The target is lysozyme from Enterobacteriaceae.

Target sequence: MSIETDVIELLKKLEGTKQYQTKMKYFRNGMFHIYKDSEGFETIGYGHLVKQSERSKFVNGITEQQADQLLLVDYQKAKRDADSFNLDLPERWNALVSILVFQLGKAGYSKFVKHLAALKNRNYATAIVELKNSKLYQQTPNRIDQLLYWVTN

Starting minibinder sequence: SEELLKMIKEGKDEAEDIVRAENEGYEVLDVDVDVLELDPEKKTIVIEAKATIKNENGEEIRKYRIKFLAGKFKGELIAFVLELKRLN

Co-folded model of the target and the binder:
Amino acid sequence: MSIETDVIELLKKLEGTKQYQTKMKYFRNGMFHIYKDSEGFETIGYGHLVKQSERSKFVNGITEQQADQLLLVDYQKAKRDADSFNLDLPERWNALVSILVFQLGKAGYSKFVKHLAALKNRNYATAIVELKNSKLYQQTPNRIDQLLYWVTN
Amino acid sequence: SEELLKMIKEGKDEAEDIVRAENEGYEVLDVDVDVLELDPEKKTIVIEAKATIKNENGEEIRKYRIKFLAGKFKGELIAFVLELKRLN
Repeated sequence: MSIETDVIELLKKLEGTKQYQTKMKYFRNGMFHIYKDSEGFETIGYGHLVKQSERSKFVNGITEQQADQLLLVDYQKAKRDADSFNLDLPERWNALVSILVFQLGKAGYSKFVKHLAALKNRNYATAIVELKNSKLYQQTPNRIDQLLYWVTN
Repeated sequence: SEELLKMIKEGKDEAEDIVRAENEGYEVLDVDVDVLELDPEKKTIVIEAKATIKNENGEEIRKYRIKFLAGKFKGELIAFVLELKRLN
């Protein structure tokens, strides 16, 4: 069981599992369909942005395999951006950084100055406190608590 | 400001991509994009895009007006299309 497999499953939980998307009728007839996220952005699969220029690729839905491929590509971009912070952390902590970059973007995550400073010094208890002092935690505490539980166990 | 410059760049890039997608079945020789309107308070930008298309009878210019709203998706500034209109 690889770290990448664990991360992909965590990202599916964060962005909406197939079961959740079936309930919401975003997944139907064996396919994922375009839906609007909570901010009104057209989205497909597991948090993939649908730009107008790409819409024709998605308008009739996508298969589970296609949704998985989009998620893998999007995660790999987030991982490259996360690696650019040069934090040199234990494997699960590096994965957490990648997941946070996936959710916030590189620029958004870079604003967590005290959290990042704590990680650079391997002060994980402080890094957790600073992450919990964030607007992200206020908005999605259950998601962040699940990630922190996974990282620390 | 830095946000305005990023808004313009993102709008121009997406306008070109939209116009190329609209003309996928044709040989697109060039796409010229111009900002017609910019409203920093409403975070909207209106772009005129002109695609030069090669066909059997020569070249044709197809014009589009595209209105964008600048928004953030996972921390990235994106151009969200509000209106797309073929002018000719």

However plausible they look, the structures and binding effects below are all computed, not measured.

## Step 1: Position 73

First comes F to V at position 73; relative to the starting design, our initial reference, predicted binding deteriorates. The binder's F73, on strand 3, rests against the target's F41 and L49, and with valine there is no reliable model of the complex. A short, branched side chain probably cannot cover this hydrophobic patch as the ring does. F73 stays.

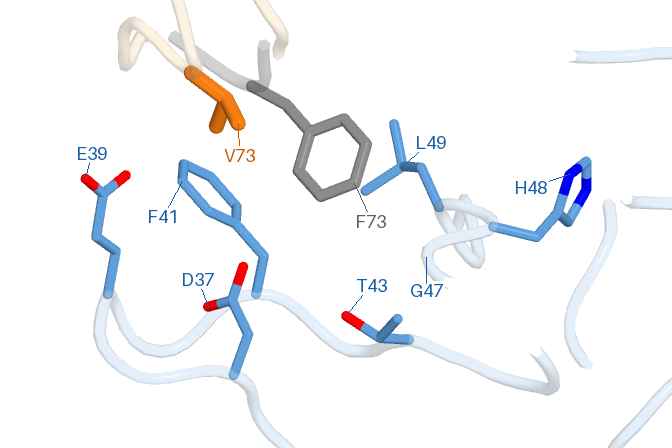
F to V at position 73, overlaid on the reference pose, with the old side chain in gray, the new one in orange and target residues, including F41 and L49, in blue. Each close-up shows one of several predicted models, with close polar atoms joined by dashes; some don't hold up in repeat predictions, and the text doesn't count them.

## Step 2: Position 17

If we introduce D to E at position 17, we see looser predicted binding. D17, on binder helix 1, only grazes the target's S53, yet the variant cannot be placed with confidence. The charge is the same, so the extra length may be the trouble, though so faint a contact explains little. The mutation is dropped.

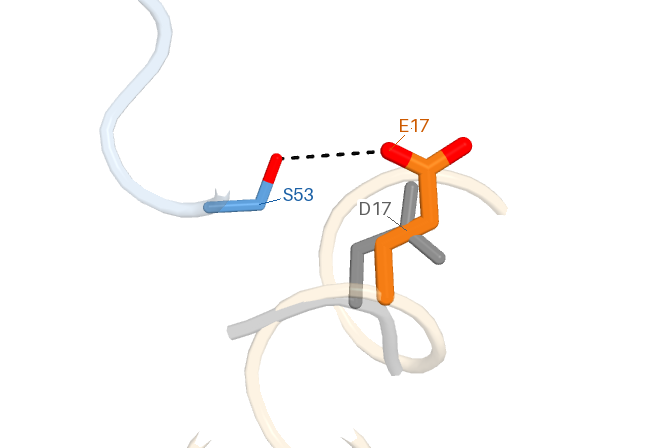
D to E at position 17, with the target's S53.

## Step 3: Position 78

In the variant with I to V at position 78, the binder's modelled hold on the target is stronger. On strand 4, I78 touches the target's F41 and L49, while valine keeps only L49. The binder's K74 also loses contact with the target's F102. These losses do not explain a gain, although valine suits a strand and may fit more easily. The V78 variant becomes the reference.

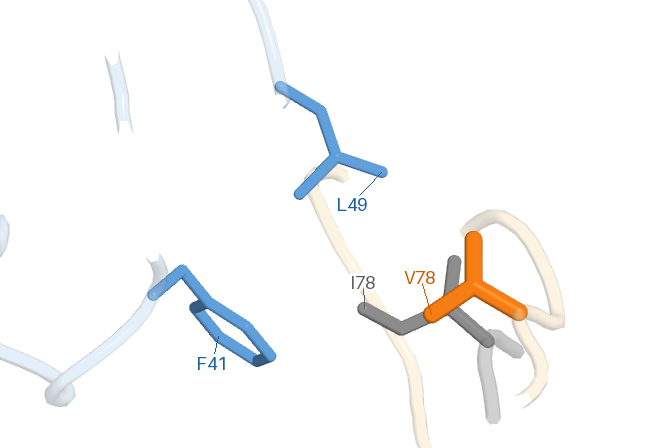
I to V at position 78, with the target's F41 and L49.

## Step 4: Positions 17 and 74

Combining D to K at position 17 with K to R at position 74 is predicted to make the binder far less potent than the reference. K74, in a binder loop, forms a salt bridge with the target's E15 and a hydrogen bond to the backbone of its G47, while its own backbone pairs with that of target G105. The variant has no dependable pose. Arginine's broad tip may not fit where lysine's compact amine does, but the charge reversal beside the target's S53 could also be responsible. Neither mutation is kept.

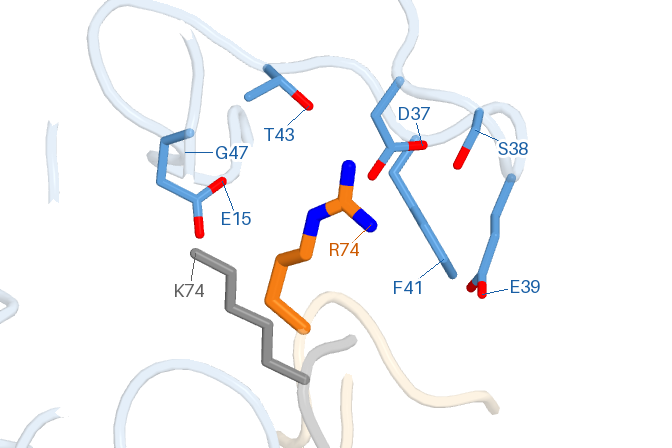
K to R at position 74, overlaid on the reference pose, with target residues including E15, D37 and G47.

## Step 5: Position 14

Next is E to D at position 14; relative to the reference, predicted binding deteriorates sharply. From helix 1, E14 lies against the target's K51 and hydrogen-bonds to the backbone and side chain of its S53. With aspartate, no convincing complex emerges. It has the same charge but is one carbon shorter, which suggests that reach matters here. E14 stays.

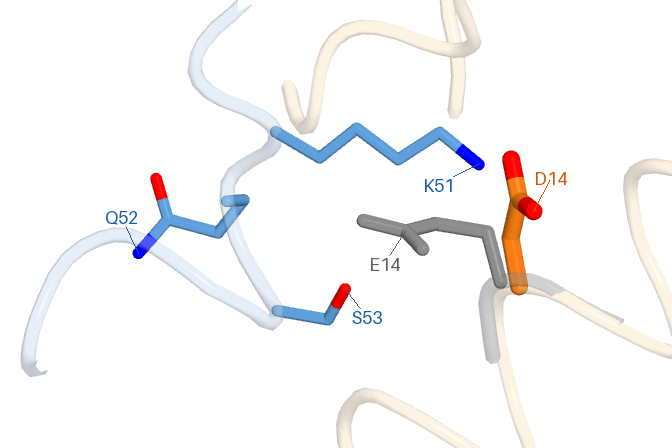
E to D at position 14, overlaid on the reference pose, with the target's K51, Q52 and S53.

## Step 6: Position 21

If we introduce A to I at position 21, we get much looser computed binding. A21, on helix 1, just brushes the target's S53, and isoleucine leaves the binder's placement uncertain. There may be too little room for it, or its branching may suit the helix less well. The reference keeps alanine.

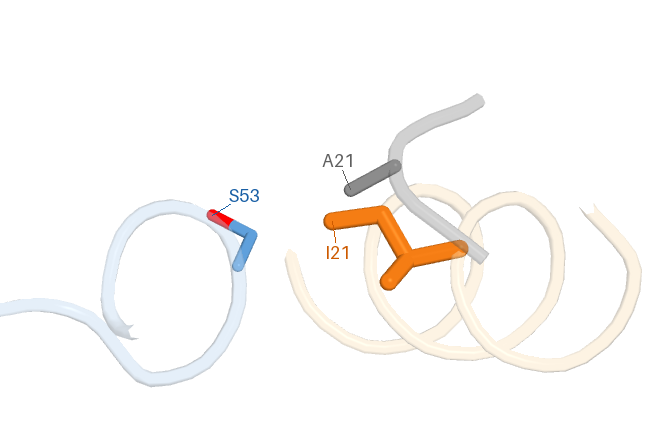
A to I at position 21, with the target's S53.

## Step 7: Position 9

With K to E at position 9, the binder's predicted hold is far weaker. K9, on helix 1, makes no consistent contact with the target, so the contacts do not explain why the variant lacks a settled pose. Reversing the charge might disturb the binder's own electrostatics, but that is a guess. K9 is retained.

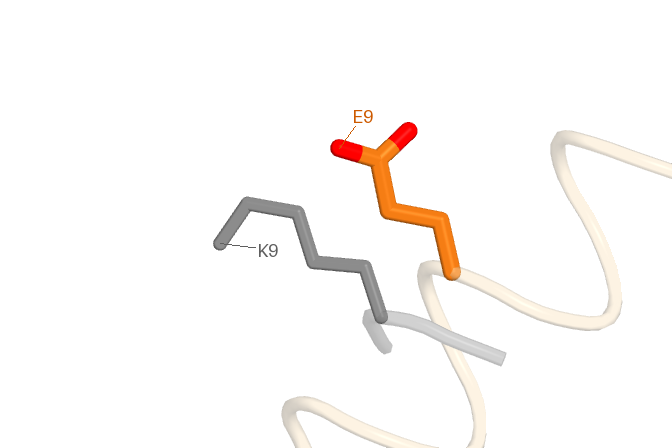
K to E at position 9, with no target residue near enough to draw.

## Step 8: Position 74

Changing K to A at position 74 is expected to leave the binder far less potent than the reference. Alanine has no amine to offer the target's E15 or the backbone of its G47, and the variant cannot be positioned reliably. Since this mutation comes alone, it suggests that the loop depends on the lysine side chain and that backbone pairing with target G105 is not enough. K74 stays.

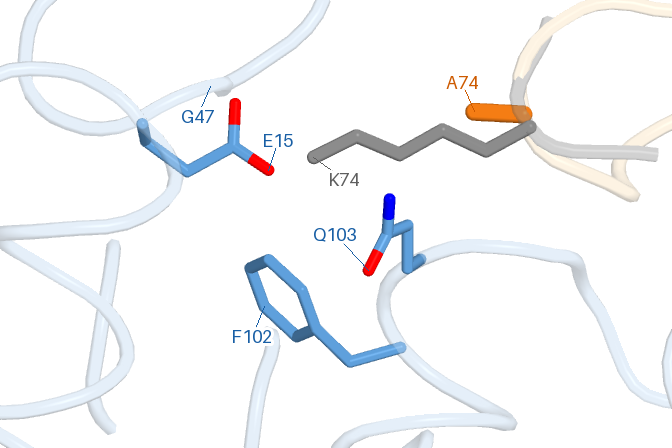
K to A at position 74, overlaid on the reference pose, with the target's E15, G47, F102 and Q103.

## Step 9: Position 80

Now take F to Q at position 80; relative to the reference, predicted binding improves greatly. On strand 4, F80 simply leans on the target's F41. Glutamine keeps that contact, touches the target's E42 and hydrogen-bonds to the backbone of its E42 and V50. An amide can satisfy backbone groups that a phenyl ring cannot, which plausibly helps.

Elsewhere, binder L69 gains contact with target G40 and F41, and binder K74 settles against target G47, while binder E14 loses its contacts with target K51 and S53. Some of the benefit may therefore come from a shift in how the binder sits. Q80 joins V78 in the reference.

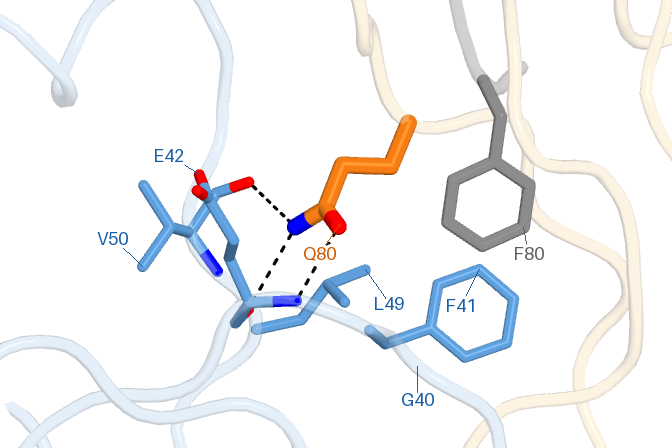
F to Q at position 80, with target residues including F41, E42 and V50.

## Step 10: Positions 49 and 71

If we introduce A to V at position 49 and G to R at position 71, we see tighter predicted binding. Position 49, on strand 2, has no lasting target contact with either side chain. On strand 3, G71 hardly reaches the target's F41, whereas arginine lies against it and hydrogen-bonds to the backbone of target E39.

Binder E14 again engages the target's K51 and the backbone of its Q52 and S53, while the packing that binder L69 and K74 gained in step 9 disappears. R71 is the more visible contributor, but V49 could help the fold, and nothing separates their effects. Both are carried forward.

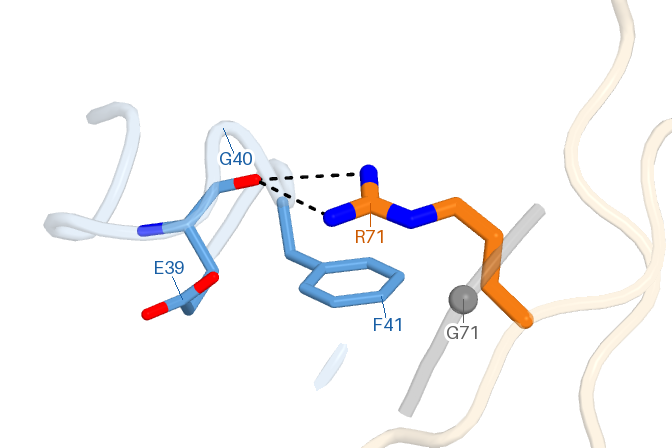
G to R at position 71, with the target's E39, G40 and F41.

## Step 11: Position 17

In the variant with D to A at position 17, the modelled hold is essentially unchanged. Alanine skims the target's S53 just as aspartate does. The acid thus seems dispensable, which fits the idea that length is the problem in step 2. The reference keeps D17.

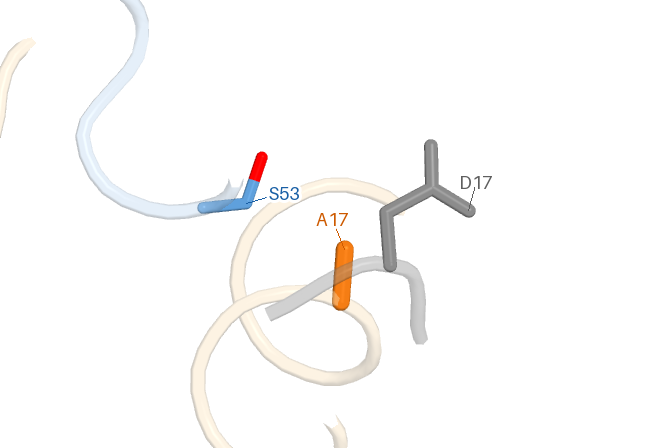
D to A at position 17, with the target's S53.

## Step 12: Positions 10 and 75

Together, E to Y at position 10 and G to N at position 75 are predicted to render the binder less potent than the reference. On helix 1, E10 forms a salt bridge with the target's K51, and tyrosine finds no regular partner. In the loop, G75 lightly touches the target's L104 and A107, while asparagine hydrogen-bonds to the L104 backbone and meets target G108. Neighbouring K74 switches its hydrogen bond from the backbone of target G47 to that of F102.

The lost salt bridge, a reshaped loop or both may outweigh the new contacts. Both mutations are discarded.

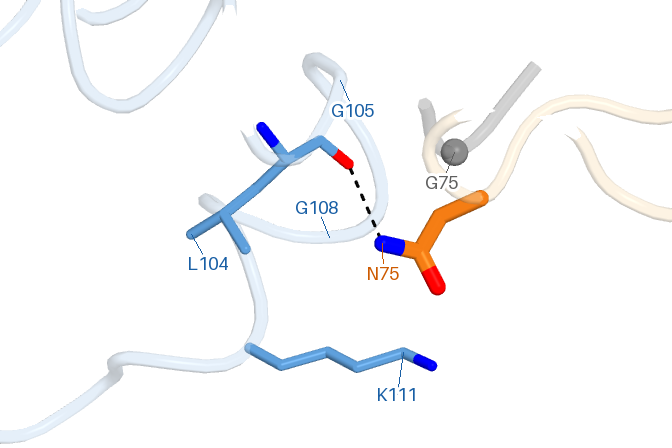
G to N at position 75, with the target's L104, G105, G108 and K111.

## Step 13: Positions 76 and 80

Here we have E to D at position 76 with Q to L at position 80; predicted binding stays about level with the reference. On strand 4, E76 sits near the like-charged D81 of the target, whereas aspartate forms a salt bridge with its K77. Q80, which in this reference only grazes the target's G40 and F41, gives way to a leucine that presses on F41. Binder V78 loses the F41 contact it has regained since step 3. The gains and losses may cancel, or each may be small. The reference stands.

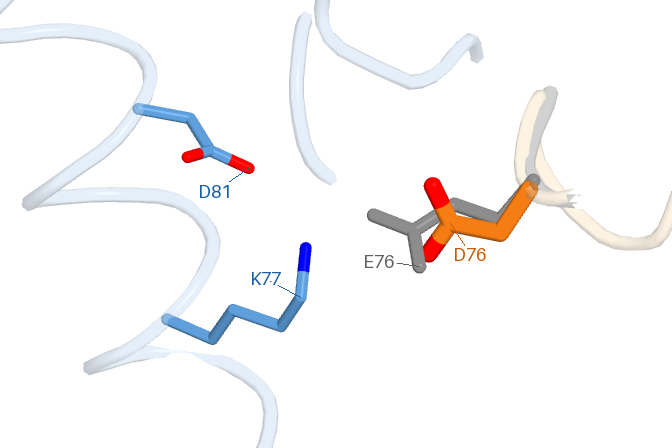
E to D at position 76, with the target's K77 and D81.

## Step 14: Position 14

If we introduce E to R at position 14, we see much looser binding in the prediction. E14 rests against the target's K51 and hydrogen-bonds to its Q52 and S53, while the arginine variant has no trustworthy pose. A larger, positive hydrogen-bond donor is probably a poor substitute for an acceptor, especially beside a lysine. E14 stays.

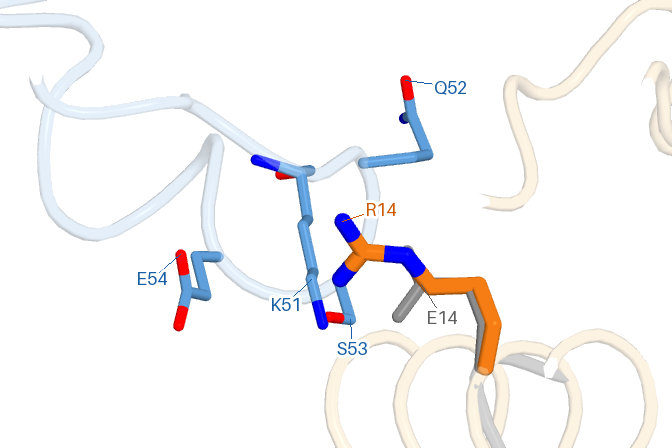
E to R at position 14, overlaid on the reference pose, with the target's K51, Q52, S53 and E54.

## Step 15: Position 14

With E to I at position 14, the binder's computed hold is far weaker. Isoleucine's side chain cannot make glutamate's hydrogen bonds to the target's Q52 and S53, and the complex is again poorly defined. Taken with aspartate and arginine, this suggests that the site needs both glutamate's length and its acceptor oxygens. The mutation is dropped.

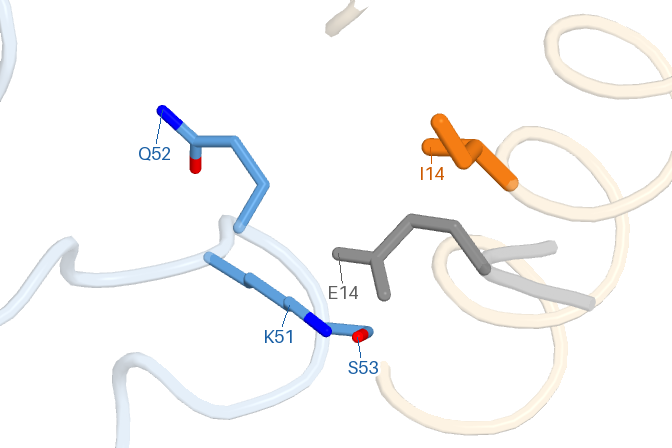
E to I at position 14, with the target's K51, Q52 and S53.

## What the predictions favor

The best design overall comes from step 10 and is predicted to bind far better than the start. It carries A to V at position 49, G to R at position 71, I to V at position 78 and F to Q at position 80.

Final sequence: SEELLKMIKEGKDEAEDIVRAENEGYEVLDVDVDVLELDPEKKTIVIEVKATIKNENGEEIRKYRIKFLARKFKGELVAQVLELKRLN

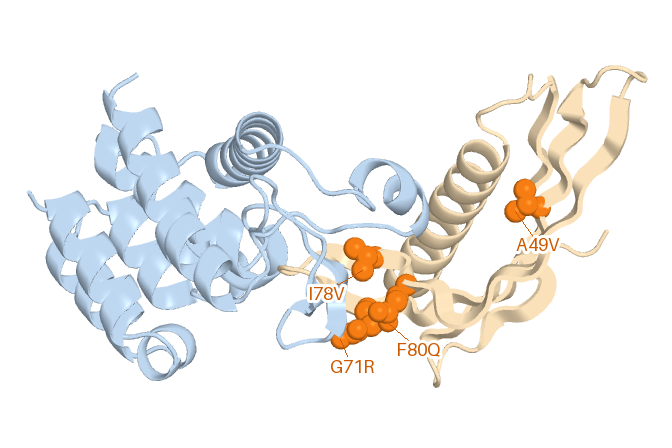
The whole final complex, with the target in pale blue, the binder in pale orange and side chains that differ from the start as orange spheres.

The predictions favor a binder with precise polar contacts around a hydrophobic patch. Lysine at binder position 74 reaches the target's E15 and the backbone of its G47. Glutamate at position 14 meets the target's K51, Q52 and S53, supported by binder E10 on K51. Binder I18 and V81 also rest on target Q52, though neither is varied here.

Over the target's F41 and L49, the favored side chains are phenylalanine at position 73 and the smaller valine at 78. At the edge of that patch, the models favor long polar residues that can lie on F41 and reach the target's backbone. Glutamine at 80 is clearly preferred to phenylalanine, although its hydrogen bonds do not persist and leucine, alongside D76, does about as well. Arginine at 71 fits the same pattern but is tested only with V49.

The predictions argue against replacing E14 or K74, shrinking F73 to valine, enlarging positions 17 or 21, reversing the charge at position 9, or pairing tyrosine at 10 with asparagine at 75. Keeping a charge is not enough: at positions 14 and 17, a difference of one carbon weakens predicted binding.